Client: An aspartate in a loop of my target has its backbone hydrogen-bonded to my antibody's CDR-H3. What makes a better binder around that site? The target is a DUF4222 domain-containing protein from Enterobacteriaceae.

Target sequence: MFSLVQRGQLYADDNGWPVIIYDCDARRVVCRRENGRLRPVSIGEFNGRFERLEHDEYRQIKAEMAQEENIKNLRALRGRSG

Starting antibody Fv: VH: QVQLQESGPGLVKPSETLSLTCTVSGFSVSNYILHWVRQAPGKGLEWLGVIDDSGNTYYNTPFTSRLTISVDTSKNQFSLKLSSVTAADTAVYYCARQKVRTFRHWGQGTLVTVSS VL: EIVLTQSPDFQSVTPKEKVTITCRASQSVIGWLHWYQQKPDQSPKLLIKHTSFLLSGIPSRFSGSGSGTDFTLTINSLEAEDAATYYCQQMRESPFTFGQGTKLEIK

Computed backbone of the complex, before any changes:
Amino acid sequence: MFSLVQRGQLYADDNGWPVIIYDCDARRVVCRRENGRLRPVSIGEFNGRFERLEHDEYRQIKAEMAQEENIKNLRALRGRSG
Amino acid sequence: QVQLQESGPGLVKPSETLSLTCTVSGFSVSNYILHWVRQAPGKGLEWLGVIDDSGNTYYNTPFTSRLTISVDTSKNQFSLKLSSVTAADTAVYYCARQKVRTFRHWGQGTLVTVSS
Amino acid sequence: EIVLTQSPDFQSVTPKEKVTITCRASQSVIGWLHWYQQKPDQSPKLLIKHTSFLLSGIPSRFSGSGSGTDFTLTINSLEAEDAATYYCQQMRESPFTFGQGTKLEIK
């Protein structure tokens, strides 16, 4: 199901990264991640890789992804021996 | 409209290599995370492996020595090869596309029988 | 590896009754637990994503709950079309795994 895309709507990509719609036009959607980084995505890629989230789901995923990212960063630092 | 379709030989002899292709339409294989799953007759679902949108592959532990997943961007296909098959590899094989860490789109499945 | 154990393996149910299927993970999957329905000779169909969020078009009689290691799929008033095998799946970490399945039949 495809919905009208509007600024401020809450989405997640196919890996679960939460984004907010920053801007959109007939050719592309500009997504903003938690770190403020903007990423333009073609309409075709957006419709295929992103899913509209309800507010509660967005908040849950956002918290869970932050937790996973913290664990990943600690493992990259492994960094304990290096 | 997103579609995935498995194809390949329905019968494979023991010790040979099982080779399947998933042909997709409505999207490019190069930009998506794509999985293989199988189901032995009367049994549950078993995840085999994944190829991510950067070409990295990850395989379920029992298959790390026998399984290869690859992408052919020019044909818009991705493939599974499973070497040294036995009767235990008889199953319906599914390809699937990931969306928000779910398997949202599945192929119809194709039965592969390993028999002499 | 995260092992998912479903209970029960099989259940014969009268229409209109409530059905509860549990899924227990050997270690926390946080909320990355999904439920699929599979009818005979069909591909699995995603019902509930991320513990409790129903997919569009799925009847409201289906619900999911839980967190961490203990999860439940509930069908509040079973209909004949709900006869199927149900699988939980975790996508917290590779290798991604499914429960062994719960087959529901209509009496």

Consultant: The structures and binding effects are all predicted, not measured, and may be mistaken. Numbering runs sequentially along each chain. HC and LC mark the antibody's heavy and light chains, and residues without either label are the target's.

Your aspartate is D14. The heavy chain covers its loop and the patch around G48, R49 and E51, while the light chain lies along an acidic helix running from D56 past E68.

Client: Where does LC W32Y stand relative to the starting design?

Consultant: Far behind it in predicted binding. In CDR-L1, the tryptophan rests against I61 and M65 and hydrogen-bonds to E68. The mutant has no reliable pose, but tyrosine's smaller ring may be unable to cover that hydrophobic patch while also reaching the glutamate.

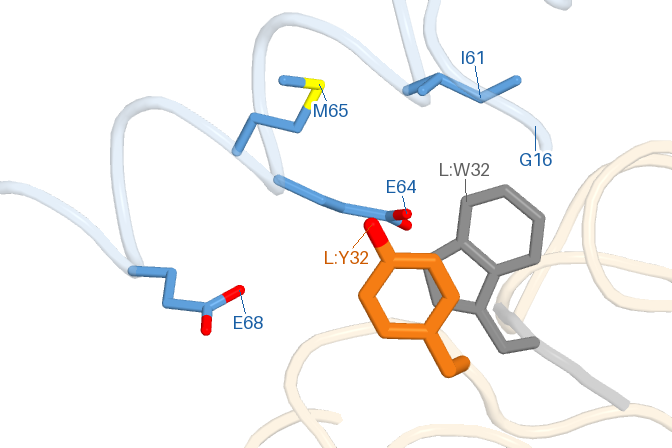
LC W32Y, with the old side chain gray, the new one orange, and target residues including I61, M65 and E68 blue. These views use one predicted model apiece and draw its polar contacts as dashes; only those that persist from model to model count as bonds in the text.

Client: Is binding lost with LC F53N?

Consultant: Yes, predicted binding declines sharply. This CDR-L2 phenylalanine lies across D56, E57 and Q60, polar residues whose carbon atoms still offer a packing surface. The mutant cannot be placed with confidence; a small amide probably covers too little of that surface.

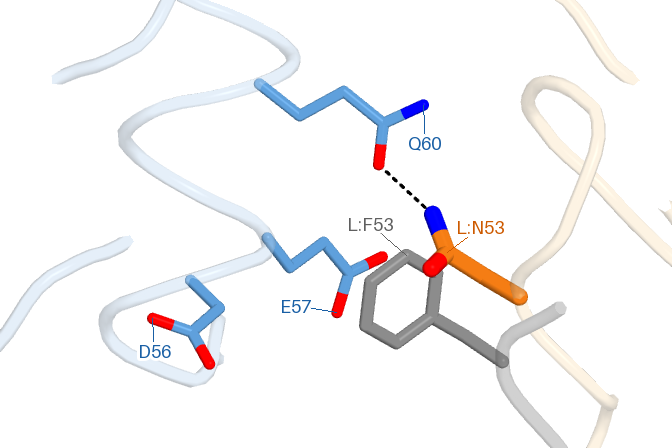
LC F53N beside target D56, E57 and Q60.

Client: I'm thinking about LC I30H. Worth it?

Consultant: Probably not; binding is predicted to fall. The CDR-L1 isoleucine leans on E64. Where histidine would sit is uncertain, though a flat, polar ring may fit there less well than an aliphatic side chain.

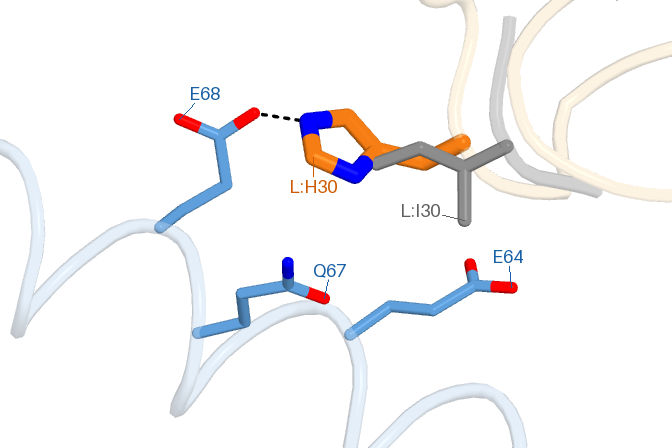
LC I30H with target E64, Q67 and E68.

Client: Could HC R101N cost the binder some of its grip?

Consultant: Yes, the modelled grip loosens greatly. This CDR-H3 arginine ties two parts of the site together. It pairs backbone to backbone with D14, lies against N15 and hydrogen-bonds to its backbone, and forms a salt bridge with E68 on the helix. No dependable pose emerges for asparagine, which lacks the charge and probably the reach for that job.

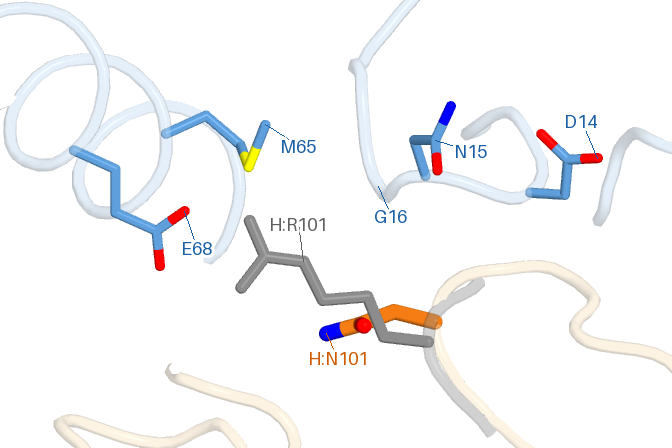
HC R101N laid onto the earlier design's pose, near target D14, N15 and E68.

Client: How does HC R101S compare with the best design so far?

Consultant: It is predicted to trail far behind, also without a trustworthy pose. Serine could in principle keep the backbone bond to D14, but cannot form the salt bridge to E68. Together with asparagine, it suggests that the arginine side chain itself matters.

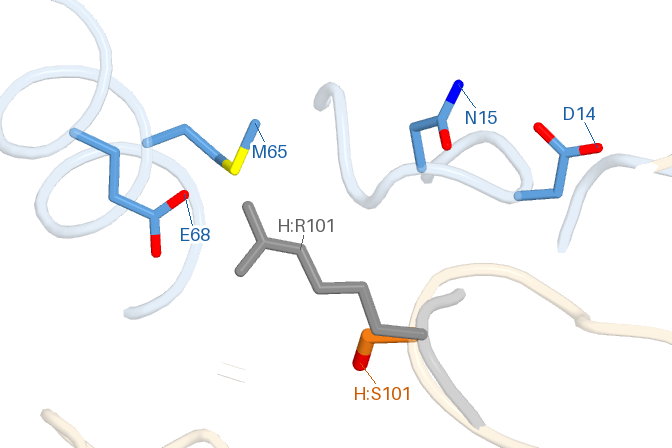
HC R101S superimposed on the earlier design's pose, with target D14, N15 and E68.

Client: Does binding suffer with LC F53I?

Consultant: Yes, a large decline is expected. Isoleucine stays hydrophobic, but its branched shape may not reproduce the ring's flat contact with D56, E57 and Q60. Its own contacts are unresolved, yet hydrophobicity alone seems insufficient.

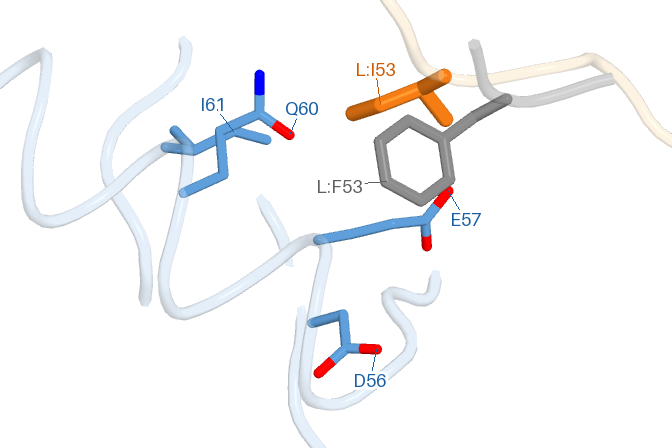
LC F53I among target D56, E57, Q60 and I61.

Client: Is HC I33T worth making?

Consultant: Not for binding; little change is expected. Isoleucine and threonine both merely graze D14 and N15 from CDR-H1, which may explain the tolerance. HC Q98 gains a hydrogen bond to N15 without evident benefit, and the starting design remains the best so far.

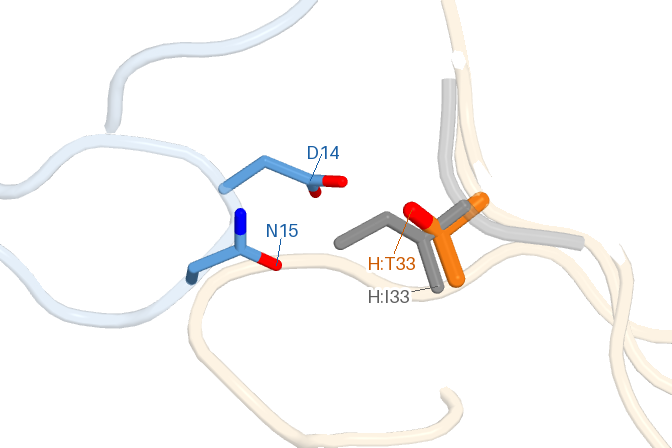
HC I33T next to target D14 and N15.

Client: Might LC F53Y weaken the hold on the target?

Consultant: Yes, the predicted hold is much weaker. Tyrosine only adds a hydroxyl to the ring that meets D56, E57 and Q60. That group might crowd the helix or be costly to strip of water, but without a credible pose the cause stays open.

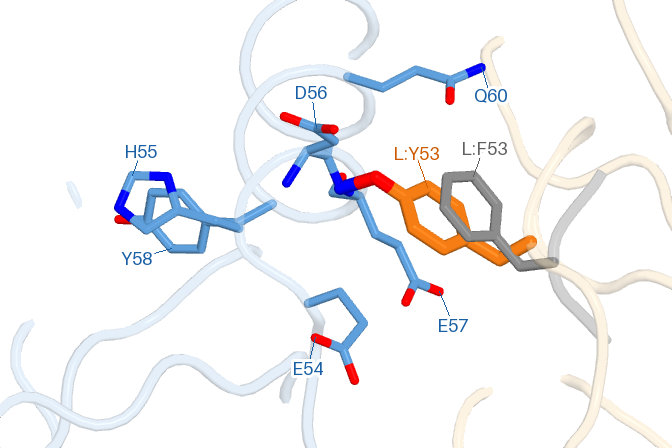
LC F53Y with nearby target residues including D56, E57 and Q60.

Client: Where does LC H50F stand against the best design so far?

Consultant: Behind it, by prediction. The CDR-L2 histidine sits against Q60 and I61 and hydrogen-bonds to E64. Phenylalanine keeps a ring but cannot make that bond, a plausible cause of the drop, although the mutant's placement is unsure.

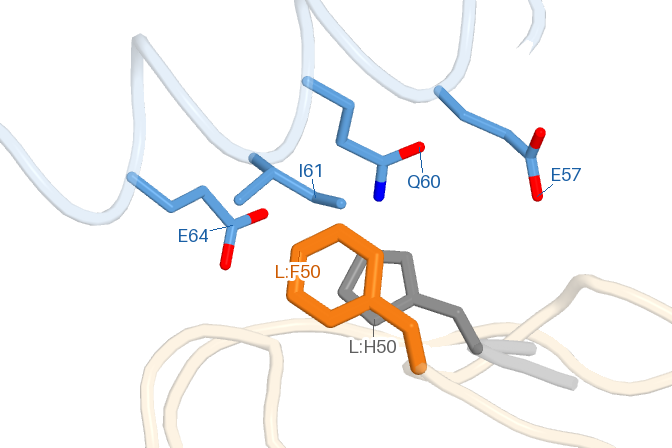
LC H50F with target E57, Q60, I61 and E64.

Client: Do we lose binding with LC F53K?

Consultant: Yes, computed binding falls steeply. A positive charge looks attractive beside D56 and E57, but no convincing pose results. Apparently a flexible, charged chain cannot replace the ring's packing against those residues and Q60.

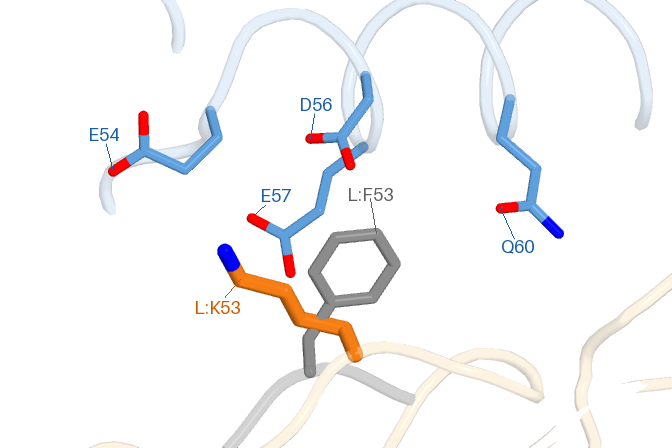
LC F53K near target E54, D56, E57 and Q60.

Client: Would LC I30L be worthwhile?

Consultant: Probably, yes. A large gain in binding is predicted. Leucine keeps the contact with E64 and also reaches E68. Nearby, the LC G31 backbone gains a hydrogen bond to E64 and LC R92 gains a salt bridge with E68, while LC W32 loses its hydrogen bond to E68. Moving the branch one carbon outward seems to let CDR-L1 settle better against the helix. This mutant becomes the best design so far.

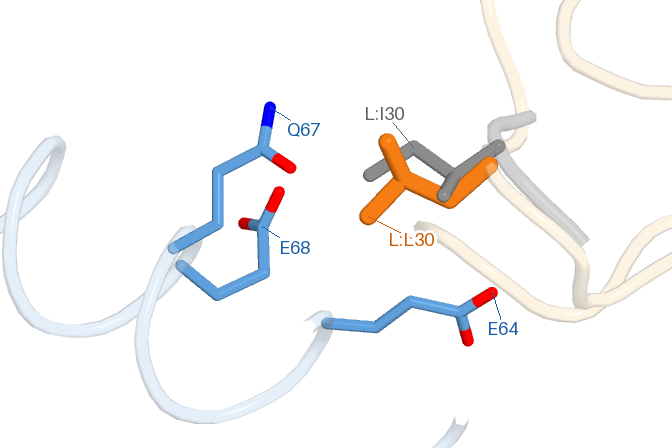
LC I30L beside target E64, Q67 and E68.

Client: Could adding LC S52K cost some grip?

Consultant: No, the modelled grip tightens. The CDR-L2 serine has no lasting target contact, and lysine only brushes Q60, while HC K99 gains a hydrogen bond to the G48 backbone. The local contacts explain little, though positive charge near an acidic helix may help when it displaces no packing. The substitution is carried forward.

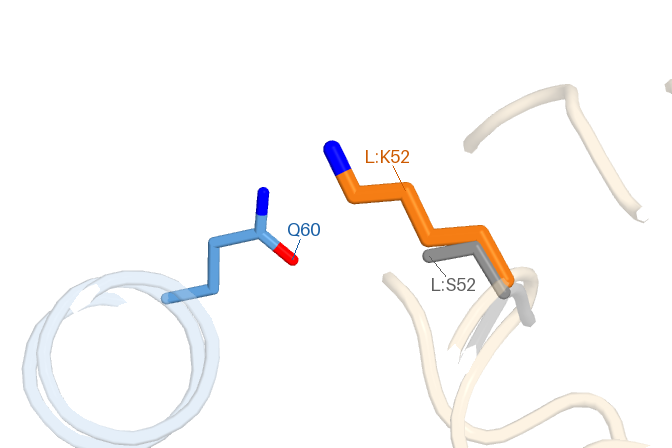
LC S52K with target Q60.

Client: Where does LC F53H fall relative to that design?

Consultant: Behind it in predicted binding. Histidine touches only E57, where phenylalanine also covers D56 and Q60. HC K99 loses its bond to the G48 backbone, and HC Q98 gains one to N15. As with the other replacements here, the likeliest reading is that the surface prefers phenylalanine's particular size and nonpolar face.

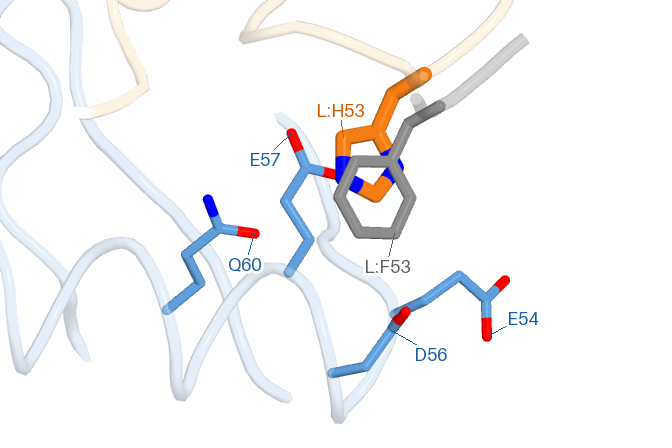
LC F53H among target E54, D56, E57 and Q60.

Client: Is binding lost with HC D53Y?

Consultant: No, the prediction is a gain. The CDR-H2 aspartate's salt bridge with R49 goes, but tyrosine rests against both R49 and D14 and hydrogen-bonds to D14. Broader packing, and one less negative charge near D14, may outweigh the loss.

CDR-H1 contacts shift too. HC F27 meets N47, HC N31 meets G48, and the backbone hydrogen bond to R49 passes from HC N31 to HC S30, while HC Y32 leaves G48 and R49. This is now the best design so far.

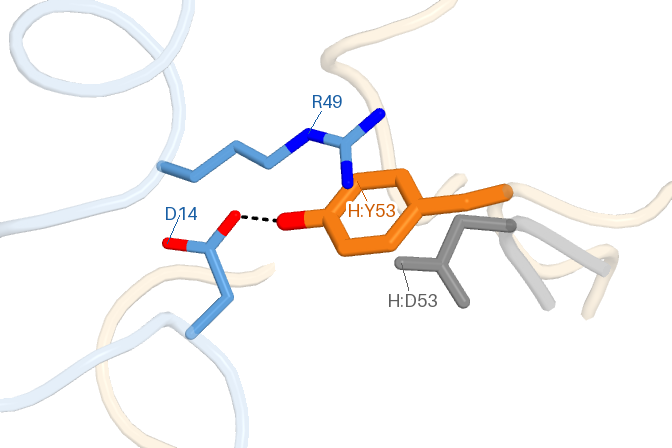
HC D53Y with target D14 and R49.

Client: I'm considering HC R97N. Worth it?

Consultant: Probably not; weaker binding is expected. The CDR-H3 arginine hydrogen-bonds to the G48 backbone, whereas asparagine, presumably too short, makes no stable contact. HC S30 and HC N31 also lose their hydrogen bonds to R49, and HC N31 leaves G48. New contacts from HC Y32 to G48, HC I33 to D14 and HC K99 to the N47 backbone apparently fail to compensate.

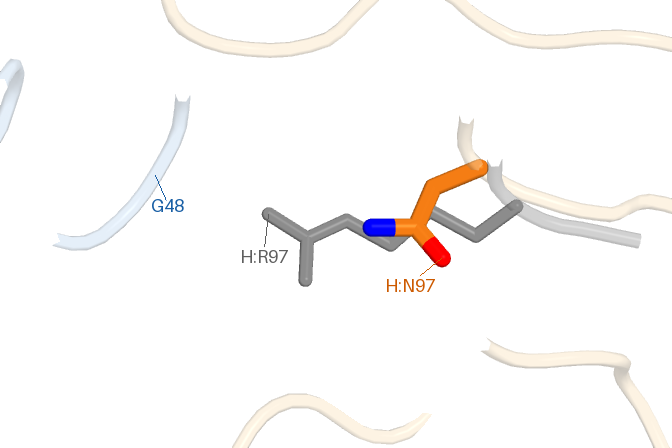
HC R97N beside target G48.

Client: Could HC F27Y loosen the grip?

Consultant: No, the predicted grip stays about as before. The CDR-H1 phenylalanine touches M1, N47 and G48, while tyrosine holds no persistent contact. HC R101 loses its bond to the N15 backbone, and HC R104 its salt bridge with E51. Meanwhile LC W32 meets E64, and LC H50 trades packing against Q60 for hydrogen bonds to E57 and Q60. These shifts may cancel, and the phenylalanine stays.

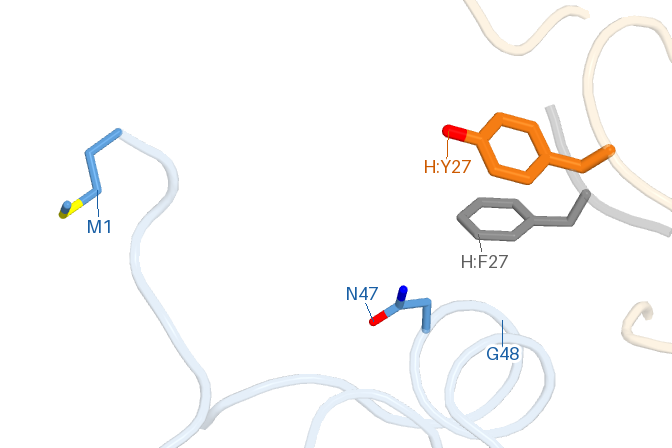
HC F27Y near target M1, N47 and G48.

Client: Where does HC N31D stand relative to the best design so far?

Consultant: About level in computed binding. This CDR-H1 position still lies against G48 and R49, its hydrogen bond to R49 becomes a salt bridge, and HC R101 picks up contact with M65. The cost of desolvating a carboxylate may offset the added attraction. The substitution is not kept.

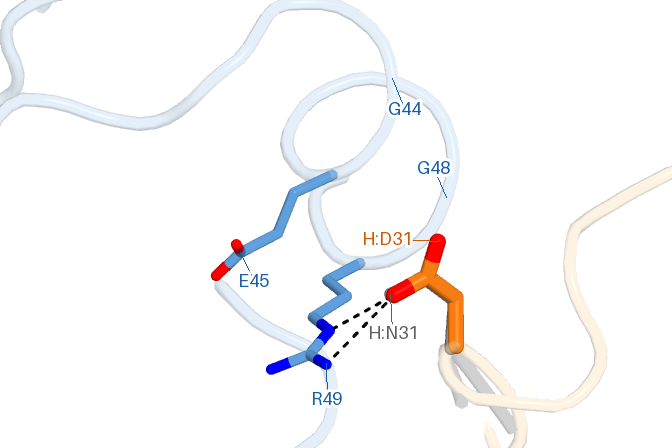
HC N31D with target G44, E45, G48 and R49.

Client: Which design comes out best overall?

Consultant: The one carrying LC I30L/S52K and HC D53Y. It is predicted to bind far better than the start, and its interface is modelled with confidence.

Its sequence: VH: QVQLQESGPGLVKPSETLSLTCTVSGFSVSNYILHWVRQAPGKGLEWLGVIDYSGNTYYNTPFTSRLTISVDTSKNQFSLKLSSVTAADTAVYYCARQKVRTFRHWGQGTLVTVSS VL: EIVLTQSPDFQSVTPKEKVTITCRASQSVLGWLHWYQQKPDQSPKLLIKHTKFLLSGIPSRFSGSGSGTDFTLTINSLEAEDAATYYCQQMRESPFTFGQGTKLEIK

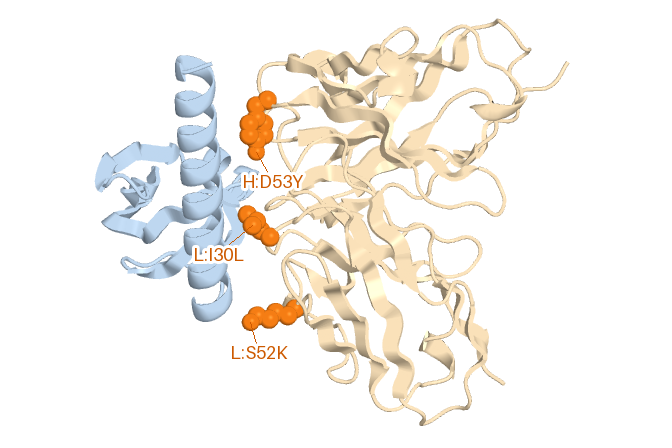
The whole final complex, with the target pale blue, the binder pale orange, and the side chains of LC I30L/S52K and HC D53Y as orange spheres.

Client: So what does this target want from a binder?

Consultant: Along the acidic helix, the predictions favor closely fitted packing with well-placed hydrogen bonds: LC L30 against E64, Q67 and E68, LC W32 between I61 and E68, LC H50 bonded to E64, and LC F53 over D56 and E57. Positive charge suits the surroundings, with LC K49 pairing with E51 and E57, LC R92 with E68, and LC K52 at the fringe.

On the heavy-chain side, they favor CDR-H3 backbone bonds to D14, a long, charged HC R101 linking that loop to E68, HC R97 reaching the G48 backbone, and an aromatic hydrogen-bond donor, HC Y53, spanning D14 and R49. HC positions 27, 31 and 33 each tolerate the one alternative tried, without predicted gain.

They argue against shortening either of those heavy-chain arginines, shrinking LC W32, removing the polar ring of LC H50, or putting histidine at LC position 30. They also favor leaving LC F53 alone, since polar, aliphatic, charged and even closely related aromatic replacements all lower predicted binding.